Scientist: The surface this nanobody covers is a helical patch and neighbouring loop on an ABM domain-containing protein from Pseudomonadota.

The target is: MVYLQITLKVTNANRAVAAGVYEKYKAPFLNTIAGAKSKELLVRNEDVQVLHGFDSEANANAYLQSELFTADVVGGLKPLLDAVPDVRIYQVA

The starting binder is: QLQLVESGGGLVQAGGSMRLSCAASRNIGFDIDGWHRQAPGKQRELVAKIWNKKTSYADSVKGRFTISRDNTKNTVYLQMNSLKVEDTAVYYCAAVNLVNGQTYWGQGTQVTVSS

Modelled complex:
């Protein structure tokens, strides 16, 4: 079990639109991405994070190269961001 | 494969102007995000950054240089005005990989400002 964390610097004005992008791509992620187990949107004042649960690091890495990730992050989220996304993979201890 | 091609460099007299262009052959998963420069014997330094509609500049070029983007051509420009001899350097455009944050560099274009 691993978690893929994508942390996003989103202006306050863009928070609602960014949440919409998250909602648009949640079901496609869970239904079509190999090893996908969960997807959650976490929020705080400084940033937001899309937290992805995967069965393996290999499947998380495959997702990062997928057309779905590109549509979500490059097509949907990138215009709303103040900075490059911060992308990290964590193992469950 | 990403290819970054800088153009527009050359020789110019001090006080003159020059416009650099950086074009990408493909932009899937990458974004051209700025210009850097390296003078002989010095470390490469940031000149200008662009992210969506936000721009920032090194203090040494602020007010003289302008970075802009044409998304229809996958091209980023650096307009350099009021050029000084100390602006002489090889200018590199940079692109960032949106997945891992790695920077990719063009081959560089020489800008020489003569007094």
């Amino acid at each position: 079990m691993v978690y893929l964390q994508i942390t996003l610097k989103v202006t306050n004005a863009n928070r609602a639109v960014a949440a919409g992008v998250y909602e648009k791509y949640k079901a496609p992620f869970l239904n079509t991405i190999a090893g996908a187990k969960s997807k959650e949107l976490l929020v705080r004042n400084e940033d937001v994070q899309v937290l992805h649960g995967f069965d393996s690091e290999a499947n998380a890495n495959a997702y990062l190269q997928s057309e779905l990730f590109t549509a979500d992050v490059v097509g949907g989220l990138k215009p709303l961001l103040d900075a490059v996304p911060d992308v990290r993979i964590y193992q469950v201890a | 494969q990403l290819q970054l091609v800088e153009s527009g460099g050359g020789l110019v007299q001090a006080g003159g102007s020059m416009r650099l262009s950086c074009a990408a052959s493909r932009n899937i998963g990458f974004d051209i995000d700025g210009w850097h420069r390296q003078a002989p014997g010095k470390q490469r330094e940031l000149v200008a950054k662009i992210w969506n509609k936000k721009t920032s500049y090194a203090d040494s070029v602020k007010g003289r240089f302008t970075i802009s983007r044409d998304n229809t051509k996958n091209t980023v420009y650096l307009q350099m005005n009021s050029l000084k001899v100390e602006d002489t350097a090889v200018y590199y455009c940079a692109a960032v990989n949106l997945v891992n944050g790695q920077t990719y560099w063009g081959q560089g274009t020489q800008v020489t400002v003569s007094s």

Colleague: Structures and outcomes here all come from computation, with no affinity measured. Numbering is sequential along each chain, not by an antibody scheme. Substitutions are always in the binder, and the residues they touch are the target's.

Scientist: We begin in CDR1, with proline in place of Ile28 and histidine in place of Gly29. The originals only graze target Thr70 and Val74, respectively. Is that favourable for binding?

Colleague: Favourable, by prediction, so this becomes our reference, the design we build on and compare against. Pro28 rests on Thr70, while His29 meets Gln65 and hydrogen-bonds to the Leu64 backbone. The loop seems better seated, perhaps stiffened by proline.

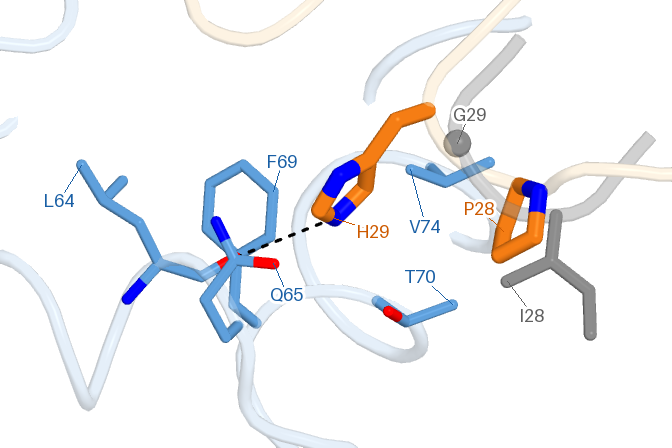
Proline and histidine at 28 and 29 near Leu64, Gln65 and Thr70, with old side chains gray, new ones orange and target residues blue. Here and below, any dashes link polar atoms that lie close in one sampled model; some don't hold up in repeat predictions, and the text doesn't count them.

Scientist: Next comes lysine in place of Asn52 and serine in place of Asn97. Asn52 hydrogen-bonds to the target backbone at Lys78 and Leu81 and touches Pro79; Asn97 brushes Val84. What happens to affinity?

Colleague: Predicted affinity falls sharply, and no reliable pose emerges. Lysine probably cannot reproduce the short amide's backbone bonds, though serine may contribute.

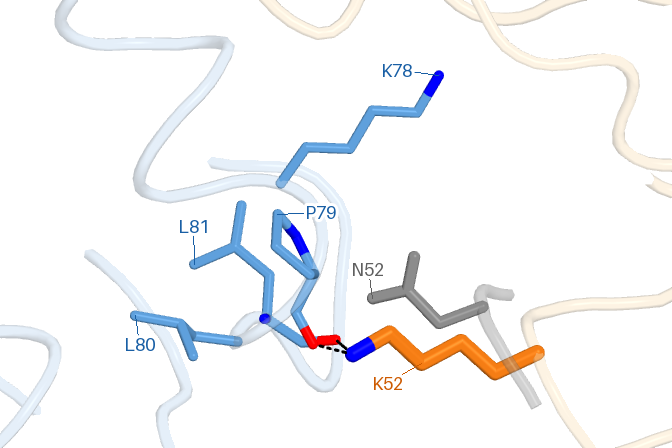
Lysine in place of Asn52, near target Lys78, Pro79 and Leu81.

Scientist: Take tyrosine in place of both Trp51 and Val96. Trp51 covers target Lys78 and Asp82 through Pro85, hydrogen-bonding to the Leu81 backbone; Val96 touches Val84. Would this outcompete the reference?

Colleague: No, it is predicted to lose badly. Its placement is uncertain, but two hydroxyl-bearing rings may fit poorly around the nonpolar Val84.

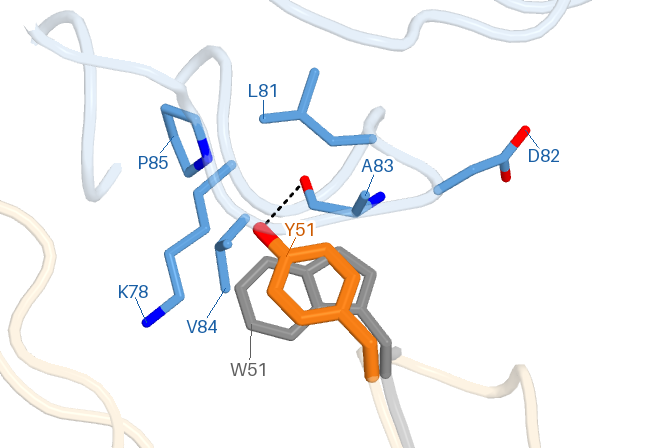
Tyrosine in place of Trp51, near target Lys78 and Val84.

Scientist: With arginine in place of that same Trp51, and tyrosine in place of Val99, which touches target Leu64 and Phe69, is binding weaker or stronger?

Colleague: Much weaker, the prediction says, with no convincing arrangement. Arginine would bring positive charge near Lys78, and tyrosine might crowd the helical patch.

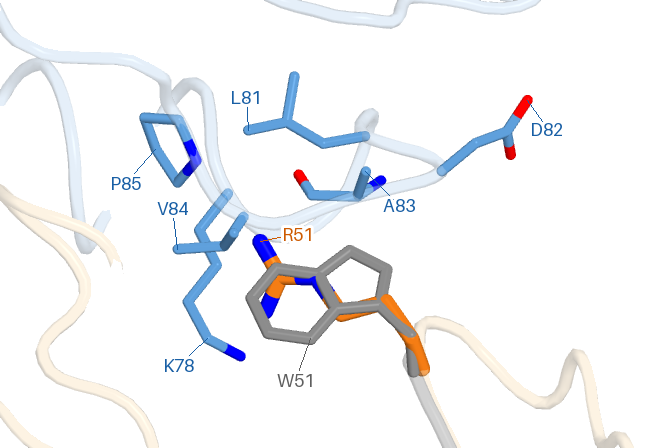
Arginine in place of Trp51, laid onto the earlier pose near target Lys78 and Asp82.

Scientist: Would you expect phenylalanine in place of Trp51 and isoleucine in place of Val96 to help? Both old residues meet the target loop at Val84.

Colleague: Yes, they should help, and this becomes the reference. Phe51 lacks the hydrogen bond but covers Lys78 and Leu81 through Val84. Ile96 stays against Val84, which binder Leu98 now reaches too. A smaller ring and larger aliphatic neighbour may fit more snugly together.

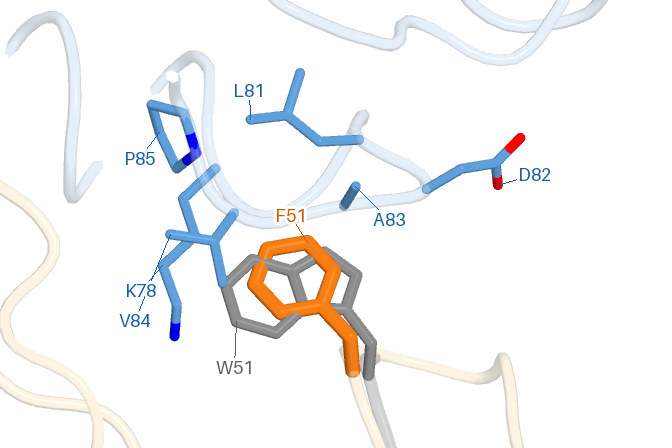
Phenylalanine in place of Trp51, near target Leu81 through Val84.

Scientist: In CDR3, consider valine in place of Leu98, which contacts target Lys78 and Val84, and isoleucine in place of Val99, beside Leu64 and Phe69. Favourable or unfavourable?

Colleague: Strongly unfavourable, as modelled. Ile99 keeps the same partners, while Val98 touches Val84 and Pro85 but loses Lys78. Leucine's reach may matter, or isoleucine may be too bulky.

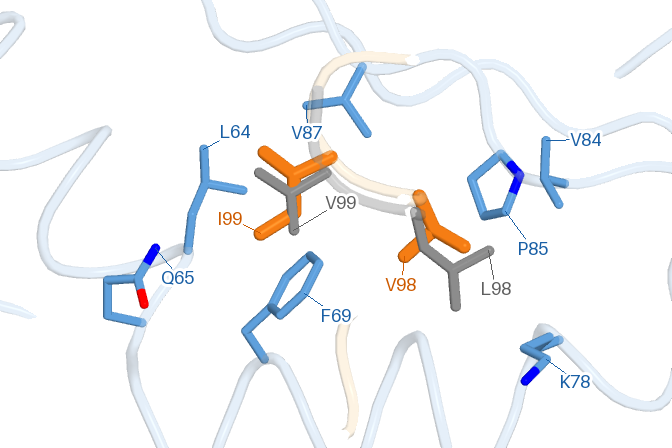
Valine at 98 and isoleucine at 99, near target Leu64, Phe69 and Val84.

Scientist: Now tryptophan in place of Phe51 and arginine in place of Leu98, both currently against target Lys78 and Val84. What does that do to affinity?

Colleague: It greatly lowers the expected affinity, leaving no dependable pose. Tryptophan is accommodated in earlier designs, so I suspect arginine's charge near Lys78, though the effects aren't separated.

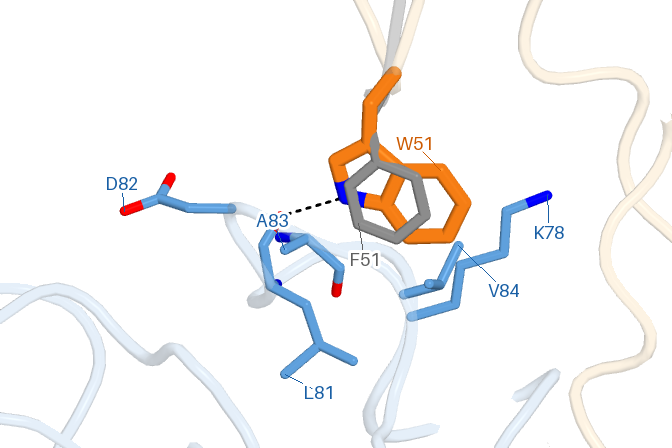
Tryptophan in place of Phe51, near target Lys78 and Val84.

Scientist: Suppose we put arginine in place of both that Leu98 and Lys54, which lies against target Asp82. Would it beat the reference?

Colleague: No, it should lose by a wide margin, and its position is unresolved. Two poor variants now share Arg98, suggesting that this site prefers a hydrophobic side chain.

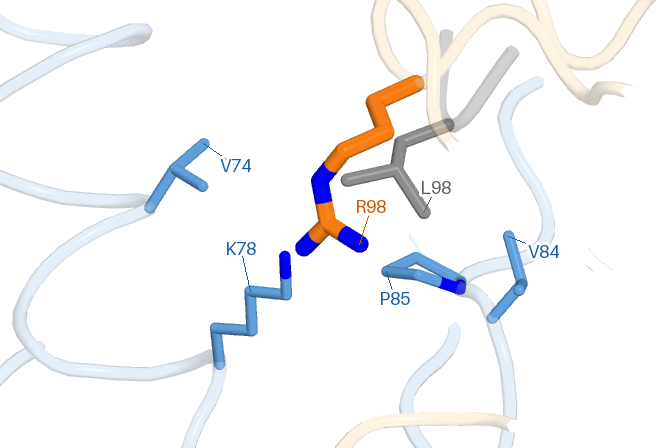
Arginine in place of Leu98, near target Lys78 and Val84.

Scientist: How about methionine in place of Pro28, on target Thr70, with arginine in place of Lys54, on Asp82? Weaker or stronger?

Colleague: Far weaker, by prediction. Met28 still touches Thr70 and Arg54 adds a salt bridge to Asp82, but binder His29 loses Gln65. The bridge may not compensate for a less well-shaped CDR1.

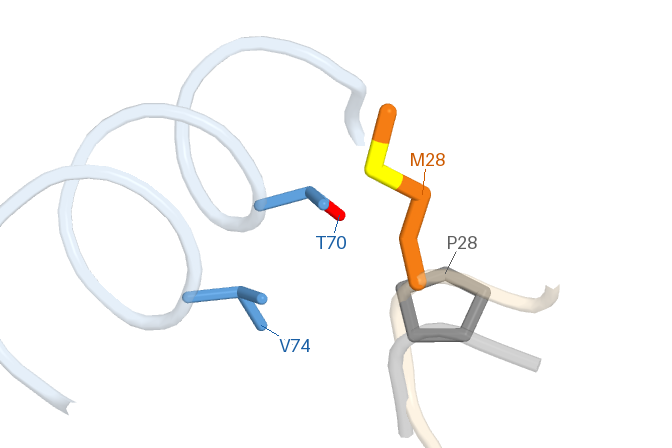
Methionine in place of Pro28, near target Thr70 and Val74.

Scientist: This round has leucine in place of Asp31 and glutamine in place of Leu98. Both originals touch target Lys78, Asp31 through a salt bridge. Would that help engagement?

Colleague: No, it is expected to hinder it severely. There is no trustworthy pose, but removing a charge partner while making a hydrophobic contact polar could cost twice.

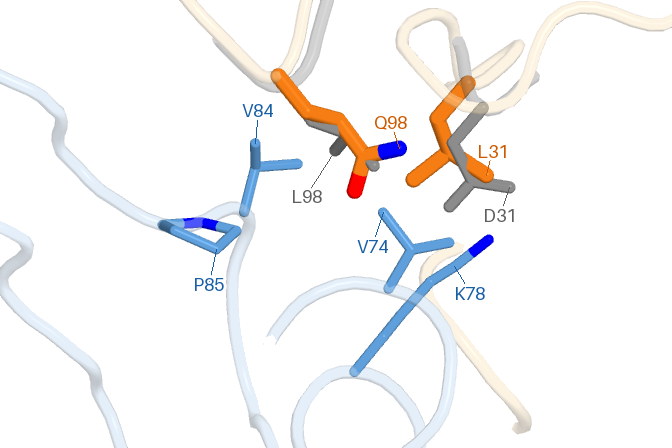
Leucine at 31 and glutamine at 98, near target Lys78 and Val84.

Scientist: Consider glycine in place of His29, which holds target Leu64 and Gln65, and tryptophan in place of Phe51, on the target loop. Is that favourable?

Colleague: It is computed to be very unfavourable. Trp51 regains its Leu81 backbone bond, but Gly29 has no stable contact and binder Leu98 loses Val84. Those losses apparently outweigh the recovered bond.

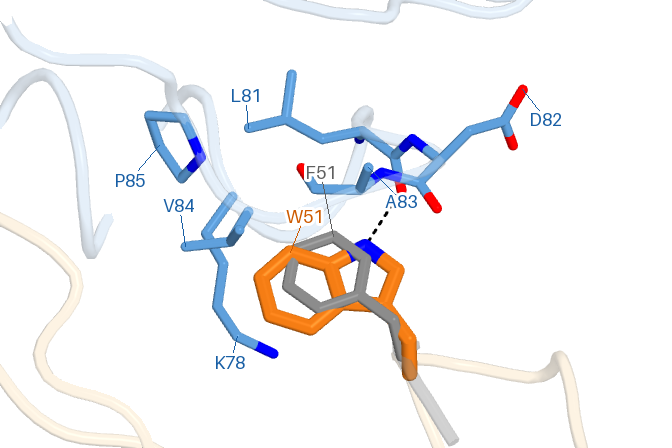
Tryptophan in place of Phe51, near target Leu81 and Val84.

Scientist: Tell me what threonine in place of Pro28 and lysine in place of Phe51 do to affinity. The originals cover target Thr70 and the loop, respectively.

Colleague: They lower predicted affinity steeply, without a clear binding geometry. Lysine probably replaces a flat hydrophobic face poorly, and losing proline may add to the damage.

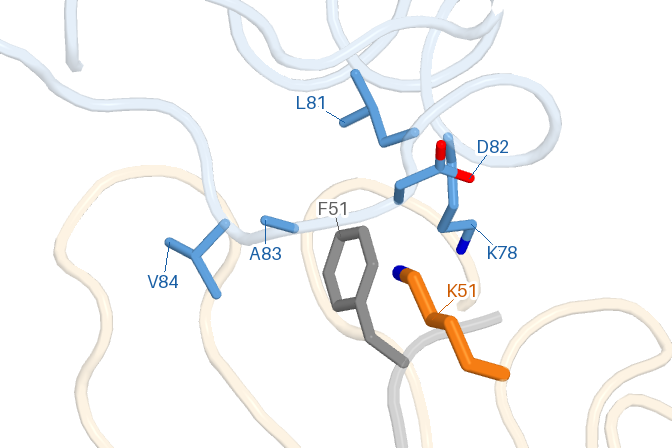
Lysine in place of Phe51, near target Lys78 and Asp82.

Scientist: Try leucine in place of His29, giving up its bond to target Leu64, and tyrosine in place of Asn97, which has no consistent partner. Would that outcompete the reference?

Colleague: Plausibly not; they look evenly matched in the prediction, so the reference stays. Leu29 meets Phe69 and Tyr97 hydrogen-bonds to Gln65, perhaps offsetting the lost histidine contacts.

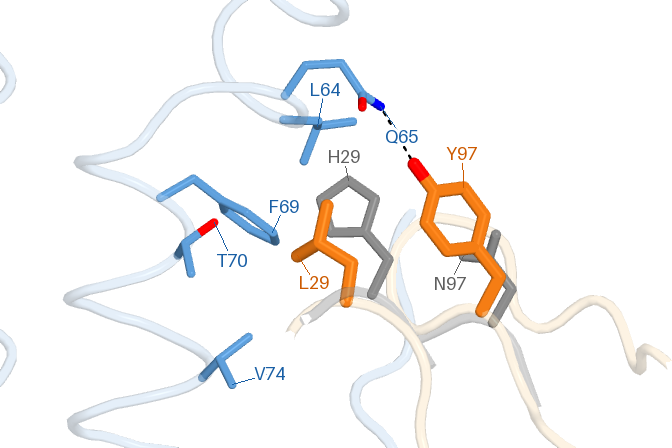
Leucine at 29 and tyrosine at 97, near target Gln65 and Phe69.

Scientist: Next is isoleucine in place of Phe51, which spans target Lys78 and Leu81 through Val84, and valine in place of Ile96, on Val84. Weaker or stronger?

Colleague: Modelled binding is much weaker. Val96 retains Val84, but Ile51 reaches only Asp82 and Ala83. A branched side chain seems unable to cover what the ring does.

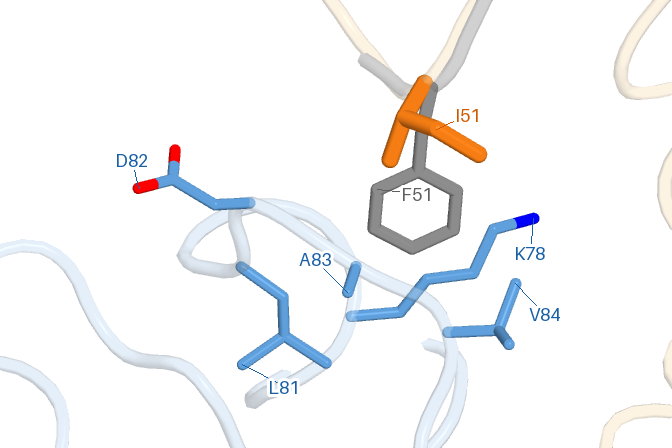
Isoleucine in place of Phe51, near target Asp82 and Ala83.

Scientist: Would alanine in place of Pro28, on target Thr70, and methionine in place of Asn52, bonded to the Lys78 and Leu81 backbone, help?

Colleague: No, predicted engagement suffers greatly, and no pose is convincing. Methionine lacks asparagine's hydrogen-bonding amide, a likely cost, while alanine may loosen CDR1.

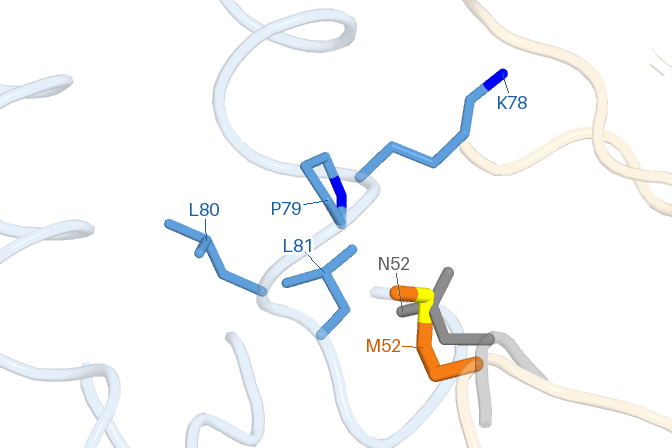
Methionine in place of Asn52, near target Lys78 and Leu81.

Scientist: What about proline in place of both Asp31 and Lys54, the partners of target Lys78 and Asp82? Favourable or unfavourable?

Colleague: Markedly unfavourable, by prediction, with placement uncertain. Proline cannot form the Lys78 salt bridge, and its constrained backbone may distort both binder loops.

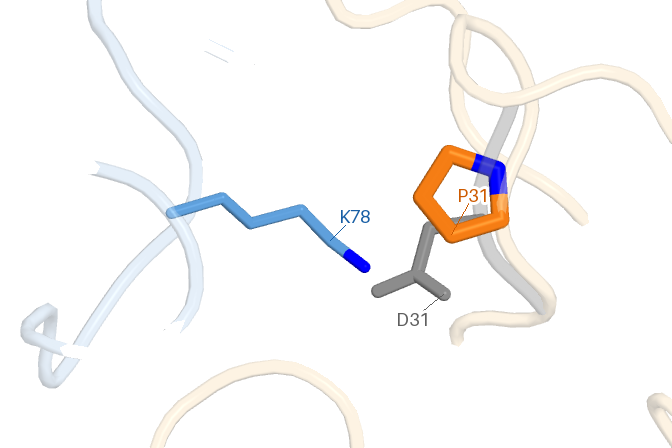
Proline in place of Asp31, laid onto the earlier pose beside target Lys78.

Scientist: Now leucine in place of His29, on target Leu64 and Gln65, and threonine in place of Val99, on Leu64 and Phe69. What happens to affinity?

Colleague: Predicted affinity rises, making this the reference. Leu29 lies against Gln65 and Phe69, Thr99 keeps valine's partners, and binder Asn52 loses Pro79. Leucine against the aromatic ring may help, but its earlier pairing is neutral, so the accompanying substitution seems to matter.

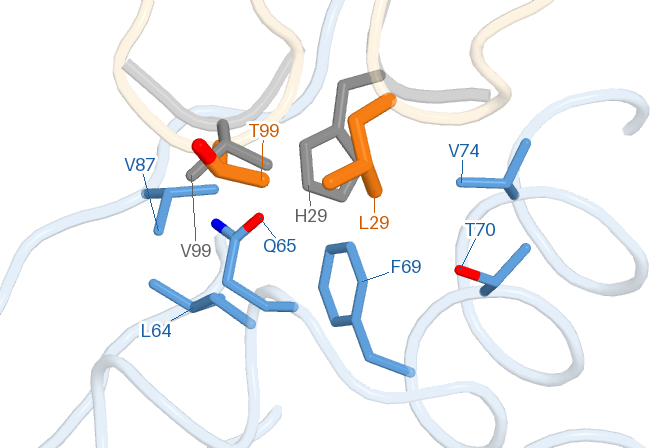
Leucine at 29 and threonine at 99, near target Leu64, Gln65 and Phe69.

Scientist: Take isoleucine in place of Pro28, on target Thr70, and valine in place of Thr99, on Leu64 and Phe69. Would that outcompete the reference?

Colleague: No, it is predicted to lose heavily. Ile28 touches Thr70 and Val74, Val99 keeps the same partners, and binder Asn52 regains Pro79, while binder Leu29 loses Gln65. The contacts alone don't explain so large a drop.

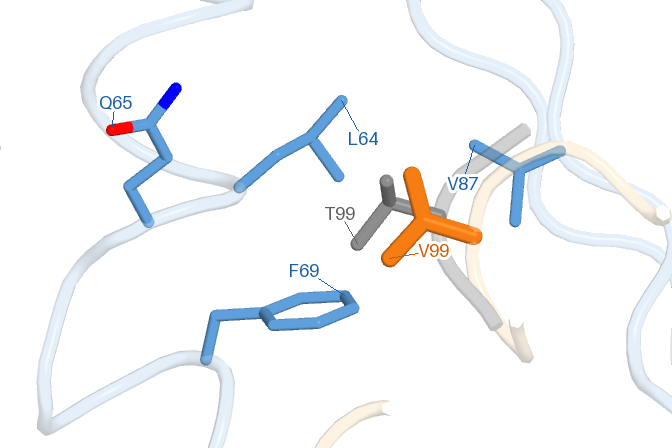
Valine in place of Thr99, near target Leu64 and Phe69.

Scientist: Which design comes out best overall?

Colleague: The one carrying Pro28, Leu29, Phe51, Ile96 and Thr99. It is predicted to be far better than the start, with moderate confidence in its interface.

Its sequence is: QLQLVESGGGLVQAGGSMRLSCAASRNPLFDIDGWHRQAPGKQRELVAKIFNKKTSYADSVKGRFTISRDNTKNTVYLQMNSLKVEDTAVYYCAAINLTNGQTYWGQGTQVTVSS

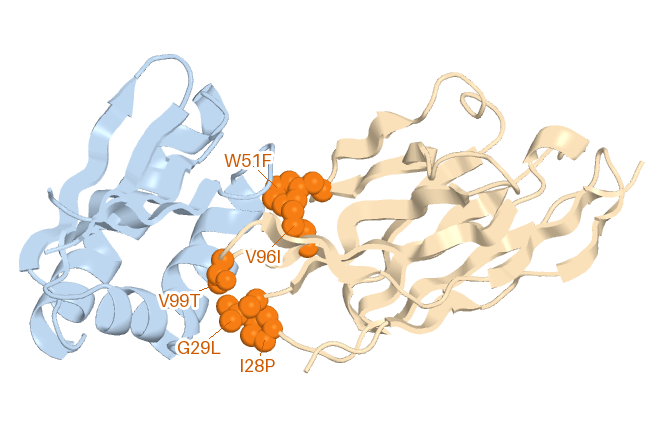
The final complex, with the target pale blue, the binder pale orange and side chains that differ from the start as orange spheres.

Scientist: So what does this target want from a binder?

Colleague: Around the target loop, the predictions favour a plain aromatic ring at binder position 51, with hydrophobic Ile96 and Leu98 against target Val84. They favour keeping binder Asn52 for backbone hydrogen bonds, Asp31 opposite target Lys78, and Lys54 beside target Asp82. On the helical patch, they prefer proline at 28, with leucine at 29 paired with compact threonine at 99.

Because substitutions come in pairs, individual preferences remain inferences. Still, the predictions argue against positive charge at 51 or 98, a shorter or polar side chain at 98, and giving up the ring at 51, the amide at 52 or the proline at 28.